# A nanobody against a Streptomyces TIR domain protein

The target is a TIR domain-containing protein from Streptomyces, possibly a single domain of it. The site spans a helical stretch, neighbouring strands and adjoining loops.

Target: MKYFVSYARRDNSPEHLQEISSFLGQTGRVYIDDLEIHDHGADRVRIVVDALAEADVFIAVQSRNYLSTEWTKWELAKALHDKIEVMALLPNWEFARWGTRQWPWPVNYVHARAISAPSMQPTLP

Starting nanobody: EVQLVESGGGLVQPGGSLRLSCAASGFTIELSFVSWVRQAPGKGLEWIGRIDFAGGINYNPSLKSLVTISRDNSKNTLYLQMNSLRAEDTATYYCAKHGGREATTPGIEGIAYWGQGTTVTVSS

In silico complex, binder last:
Amino acid sequence: MKYFVSYARRDNSPEHLQEISSFLGQTGRVYIDDLEIHDHGADRVRIVVDALAEADVFIAVQSRNYLSTEWTKWELAKALHDKIEVMALLPNWEFARWGTRQWPWPVNYVHARAISAPSMQPTLP
Amino acid sequence: EVQLVESGGGLVQPGGSLRLSCAASGFTIELSFVSWVRQAPGKGLEWIGRIDFAGGINYNPSLKSLVTISRDNSKNTLYLQMNSLRAEDTATYYCAKHGGREATTPGIEGIAYWGQGTTVTVSS
């Protein structure tokens, strides 16, 4: 099982991302971009697109600002458009599948309109 | 409102087989870490095995050859198949849901919710 983990950087410390990596790592390989080593000047958009193409499951980390950034919205829309299985990891360490009663956000809010990657570099808000 | 209800226990002869069921409500088994645990009379808890949300199954190594865990996601039900039963397999068998960040910890440490149990007696 290959997981792509999507998260709001401002809501998730490196320590918390490591906890998520260890939790999911019991059942598969985990991609968390901030825990990867990147060369300076690397095309971060292409790296994320390639990681999504390999993923079996997309994990949206529920947090206050998850839908407040263009980056996370784009990642989620891309995963839905590409028909990758989408789940949320809830604060209580439970999962919610896309489109079920337990999914924490409105489904119409994240329509797959944004196939194009954000033009700005990923930064902390 | 998490509930787990075990069934299928009873009296069985040595060498026999039995399948236990665990009906879940208030959560989705397919998205969860769920274990079978047993307790023989006068003994401690013995973890049997766990199914994870990816469908991976981990067994207690000492029981791996005797048991098979499976699930039916359409019925939200977990199963324990037991074969070649012996008197030492007499126990109360529990279905248990893991929770929190310890949910992935092997054994019983990650268990948050317990069923009522079903009793299996292996006797002539």

All structures and outcomes here are computed predictions, not laboratory measurements. Numbering runs sequentially along each chain rather than following an antibody scheme. Each mutant is made from and compared with the parent, the best design so far.

## CDR2 and CDR3

Problem: Might the nanobody be expected to bind more poorly with Phe53 to Tyr, in CDR2?

Solution: Yes, poorer binding is expected. Tyrosine adds a hydroxyl to the ring, but neither design can be placed reliably on the target, so contacts cannot explain the result.

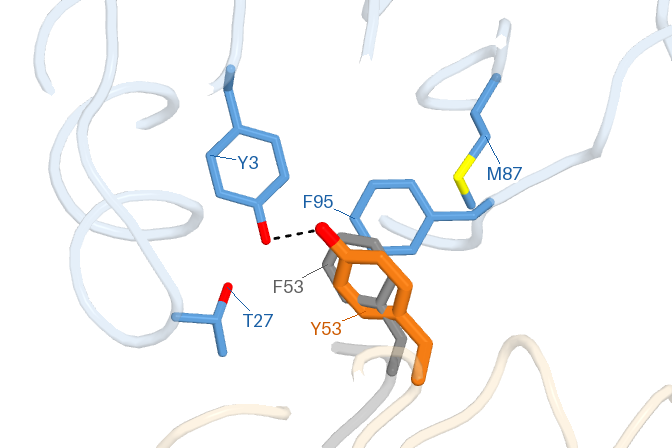
Phe53 to Tyr, with the old side chain gray, the new one orange, and target Tyr3, Thr27, Met87 and Phe95 blue. Throughout, dashed lines are the polar contacts of just the one model drawn; the discussion ignores those that don't recur across predictions.

Problem: Consider Thr105 to Lys, in CDR3. Does it raise, lower or preserve binding?

Solution: It raises predicted binding, and this mutant becomes the parent. The nanobody now takes a definite position, yet its Lys105 makes no lasting contact with the target, so the benefit may be indirect.

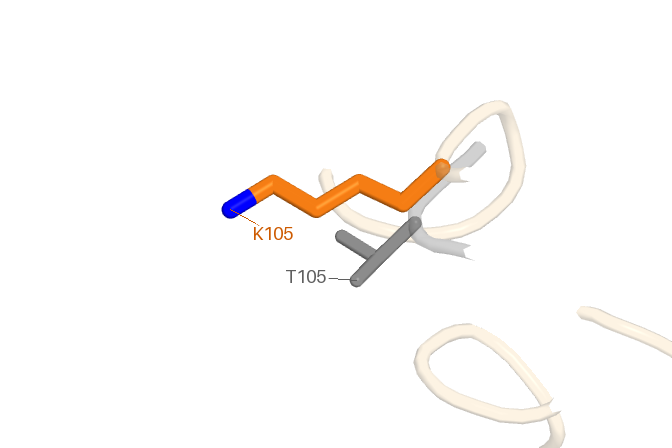
Thr105 to Lys, with no target residue near enough to draw.

Problem: Will Arg101 to Lys with Thr104 to Asp, both in CDR3, let the nanobody engage more strongly?

Solution: No, it is predicted to engage less strongly. Lysine keeps arginine's salt bridge to target Glu19 and its contact with Trp93. Aspartate still rests against target Phe23 and Gln26 but loses threonine's hydrogen bond to the Phe23 backbone. That loss may outweigh new contacts from binder Phe33 to target Phe23 and from binder Phe53 and Ala54 to target Thr27, though neither substitution is tested alone.

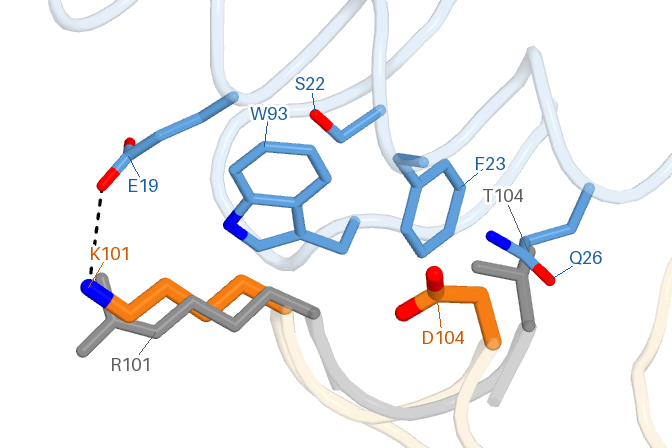
Arg101 to Lys and Thr104 to Asp, with target Glu19, Phe23, Gln26 and Trp93.

Problem: What effect does Thr104 to Ser have on affinity?

Solution: Predicted affinity increases, and serine is carried forward. It keeps the backbone hydrogen bond and the packing against target Phe23 and Gln26. Binder Phe33 now reaches target Phe23, and binder Phe53 reaches target Leu24, perhaps because shedding a methyl group allows a closer fit.

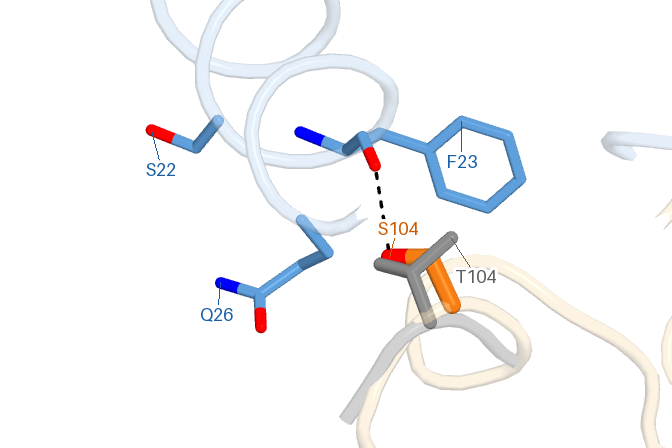
Thr104 to Ser beside target Ser22, Phe23 and Gln26.

## Around the target's helix and Trp93

Problem: Might Gly100 to Lys, in CDR3, weaken binding?

Solution: Yes, much weaker binding is expected. The glycine only grazes target Phe23, Asn92, Trp93 and Glu94, and the mutant has no reliable placement. There may be no room for a side chain between them.

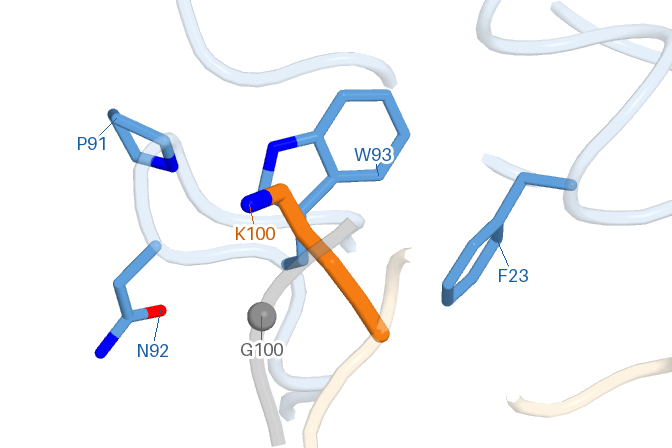
Gly100 to Lys, overlaid on the parent's pose, with target Phe23, Asn92 and Trp93.

Problem: Consider Gly100 to Phe. Does it raise, lower or preserve binding?

Solution: It sharply lowers predicted binding. A ring could in principle pack against target Phe23 or Trp93, but the complex becomes uncertain, which again suggests crowding.

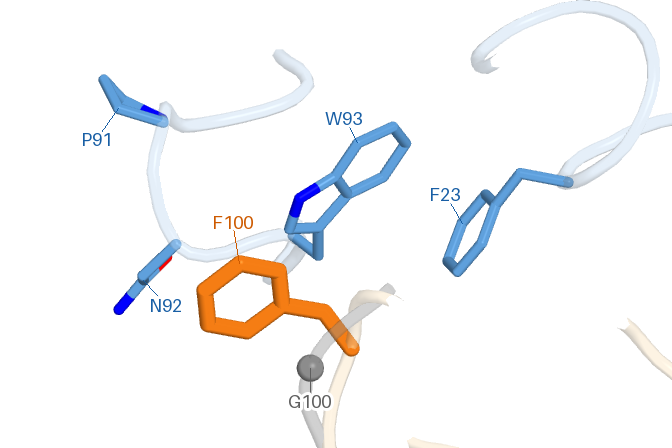
Gly100 to Phe, overlaid on the parent's pose, with target Phe23, Asn92 and Trp93.

Problem: Will Ser104 to Ile let the nanobody engage more strongly?

Solution: No, far weaker engagement is predicted, with no dependable binding position. Isoleucine is bulkier and lacks the hydroxyl that probably bonds serine to the backbone of target Phe23.

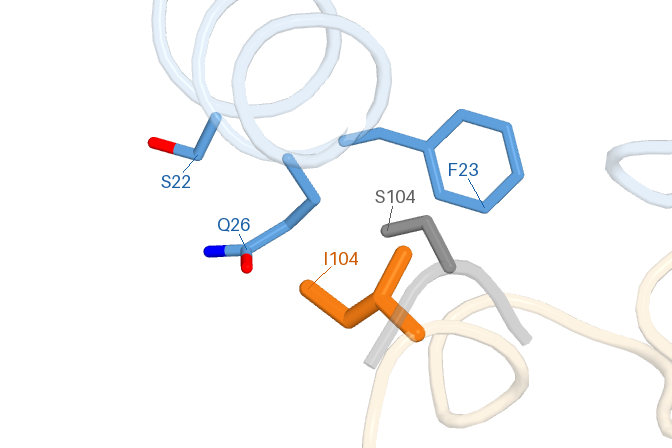
Ser104 to Ile beside target Ser22, Phe23 and Gln26.

Problem: How do Phe53 to Leu and Arg101 to Asp together affect affinity?

Solution: Predicted affinity falls steeply. The smaller leucine keeps contact with target Met87 and Phe95 but loses Tyr3 and Leu24. Aspartate still touches target Trp93 but cannot form the salt bridge to Glu19, whose negative charge it shares. Either substitution, or both, could be responsible.

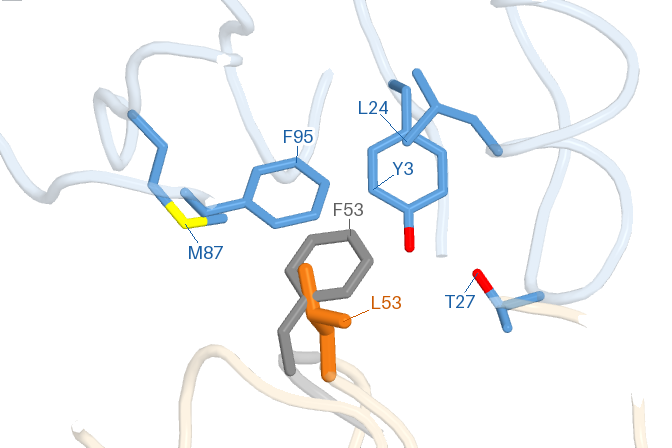
Phe53 to Leu among target Tyr3, Leu24, Met87 and Phe95.

Problem: Might the Ser104 to Ala mutant bind more poorly?

Solution: Yes, poorer binding is expected. Alanine retains the packing against target Phe23 and Gln26 but loses the hydrogen bond. Since only the hydroxyl is removed, this is the clearest sign that the bond matters.

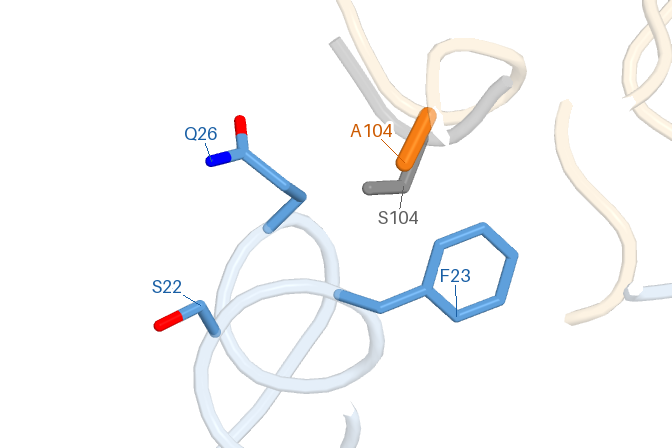
Ser104 to Ala beside target Ser22, Phe23 and Gln26.

Problem: Consider Glu30 to Ser, in CDR1, with Ser104 to Trp. Does the pair raise, lower or preserve binding?

Solution: It greatly lowers predicted binding. Position 30 trades a salt bridge with target Arg97 for a glancing contact. Tryptophan lies against target Phe23 and Gln26 without the hydrogen bond, and binder Phe53 loses target Met87. The costs of these losses cannot be separated.

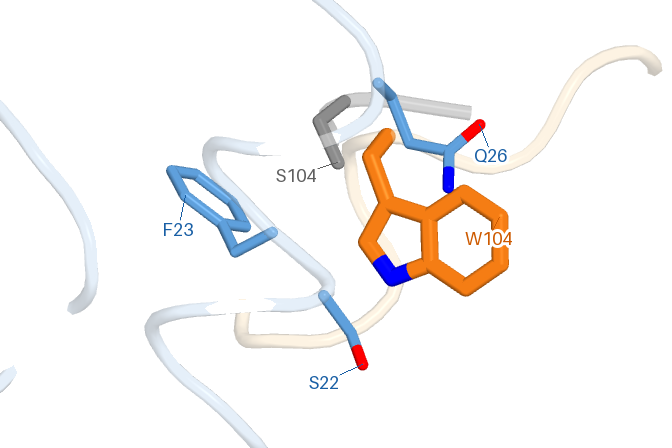
Ser104 to Trp beside target Ser22, Phe23 and Gln26.

Problem: Will Asp52 to Phe, in CDR2, with Arg101 to Gln strengthen engagement?

Solution: Yes, stronger engagement is predicted, and both substitutions pass into the parent. Phenylalanine meets target Thr27 as aspartate does, possibly with the advantage of burying no charge. Glutamine stays against target Trp93 but gives up the Glu19 salt bridge. Binder Phe33 and Phe53 also lose target Phe23 and Leu24, respectively. The contacts alone do not explain the gain, and neither substitution can be singled out.

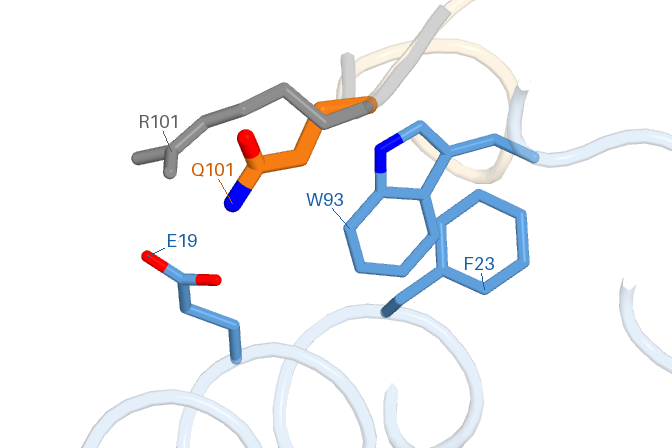
Arg101 to Gln with target Glu19, Phe23 and Trp93.

## Around the target's Glu94 and the strands

Problem: What do His98 to Lys and Ser104 to Ile, both in CDR3, do to affinity?

Solution: Predicted affinity decreases greatly, and no clear binding position emerges. In the parent, His98 brushes target Glu94 and Ser104 bonds to target Phe23. Isoleucine is already very damaging alone in an earlier parent, so lysine's contribution is unknown.

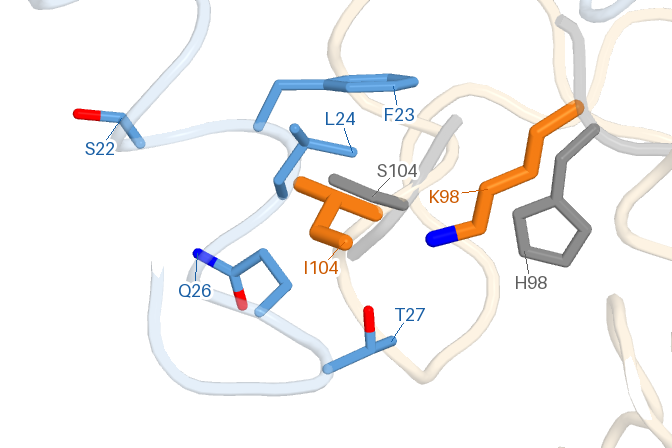
His98 to Lys and Ser104 to Ile, overlaid on the parent's pose, with target Phe23, Gln26 and Thr27.

Problem: Might Ser32 to Tyr, in CDR1, weaken binding?

Solution: Yes, far weaker binding is expected. Serine only just reaches target Glu94, and with tyrosine the placement becomes uncertain, perhaps because the ring does not fit.

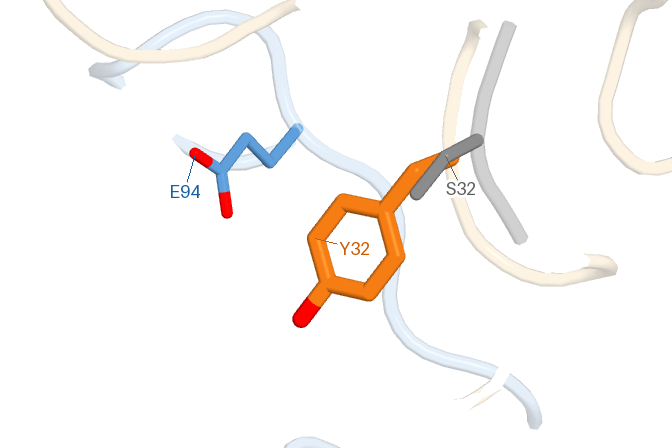
Ser32 to Tyr near target Glu94.

Problem: Consider Gly100 to Leu. Does it raise, lower or preserve binding?

Solution: It lowers predicted binding severely. Glycine's light contacts around target Trp93 give way to an ill-defined complex. Charged, aromatic and aliphatic replacements fare alike, suggesting a need for glycine's small size or backbone flexibility.

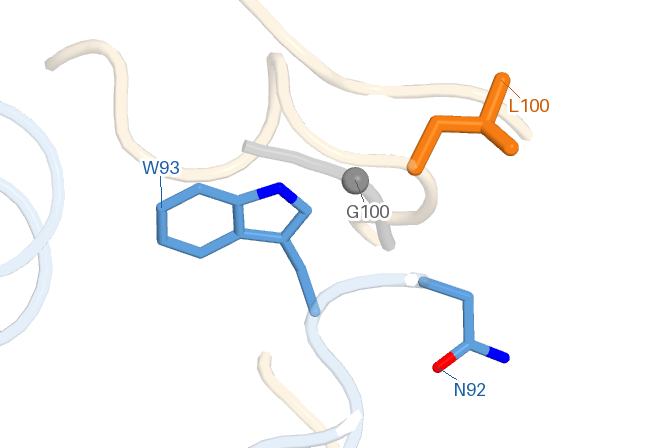
Gly100 to Leu near target Asn92 and Trp93.

Problem: Will Phe53 to Trp with Lys97 to His, in CDR2 and CDR3, strengthen engagement?

Solution: No, much weaker engagement is predicted, without a trustworthy placement. The parent's Phe53 sits against target Tyr3, Met87 and Phe95, while its Lys97 forms a salt bridge with target Glu94. Tryptophan may overfill that patch, and the shorter, mostly neutral histidine may forfeit the bridge, but neither is tested separately.

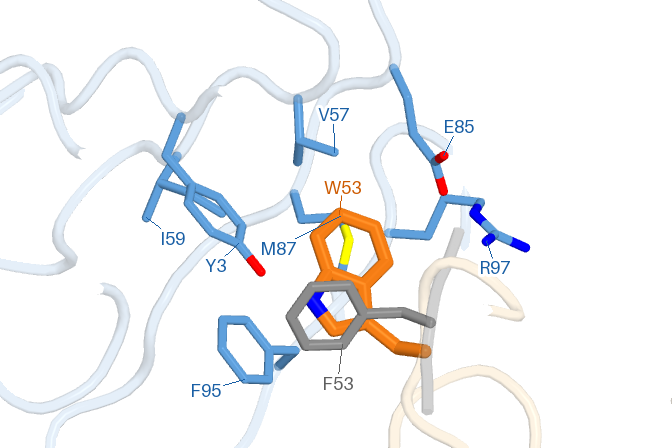
Phe53 to Trp, overlaid on the parent's pose, with target residues including Tyr3, Met87 and Phe95.

Problem: What effect does Ser32 to Asp have on affinity?

Solution: Predicted affinity drops sharply, and the binding position is unresolved. Where serine skims target Glu94, aspartate could be repelled. Neutral tyrosine also fares badly, however, so size may matter too.

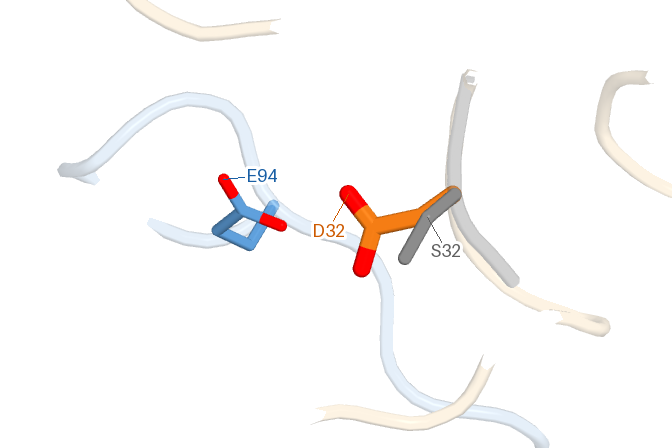
Ser32 to Asp, overlaid on the parent's pose, near target Glu94.

Problem: Might His98 to Arg with Gly100 to Glu give poorer binding?

Solution: Yes, far poorer binding is expected. Both parent residues lightly touch target Glu94, whereas the mutant cannot be positioned reliably. Losing glycine could account for this, as the other substitutions at 100 suggest, leaving arginine's effect unknown.

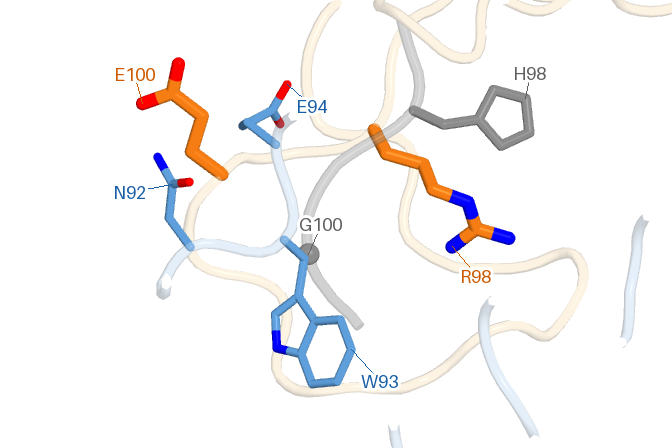
His98 to Arg and Gly100 to Glu, overlaid on the parent's pose, with target Asn92, Trp93 and Glu94.

## The whole interface

The best design carries Asp52 to Phe, Arg101 to Gln, Thr104 to Ser and Thr105 to Lys. It is predicted to bind far better than the start, with a confidently modelled interface.

Final nanobody: EVQLVESGGGLVQPGGSLRLSCAASGFTIELSFVSWVRQAPGKGLEWIGRIFFAGGINYNPSLKSLVTISRDNSKNTLYLQMNSLRAEDTATYYCAKHGGQEASKPGIEGIAYWGQGTTVTVSS

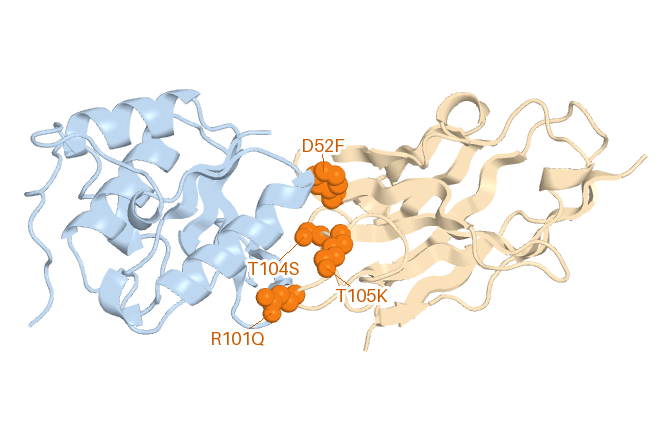
The final complex, with the target pale blue, the nanobody pale orange and the substituted side chains as orange spheres.

Along the target's helix, the predictions favor a small hydroxyl side chain at binder position 104, preferably serine, bonded to the backbone of target Phe23. Binder Phe33 and Phe52 cover target Thr27, and binder Gln101 lies against target Trp93. Phe52 and Gln101 are favored as a pair, with no salt bridge to target Glu19 required.

On the strands, the favored design sets Phe53 against target Tyr3, Met87 and Phe95, and Leu31 against target Phe95 and Arg97, while its Ala54 meets target Met1 nearby. Complementary charges join binder Glu30 to target Arg97 and binder Lys97 to target Glu94. Lysine is also favored at binder position 105, despite having no steady partner.

The predictions argue against replacing binder Gly100, putting a bulky or acidic residue at 32, or removing the hydroxyl at 104. Gly100 and Ser32 hardly touch the target, yet every enlargement tried is predicted to be very costly: light contact need not mean spare room.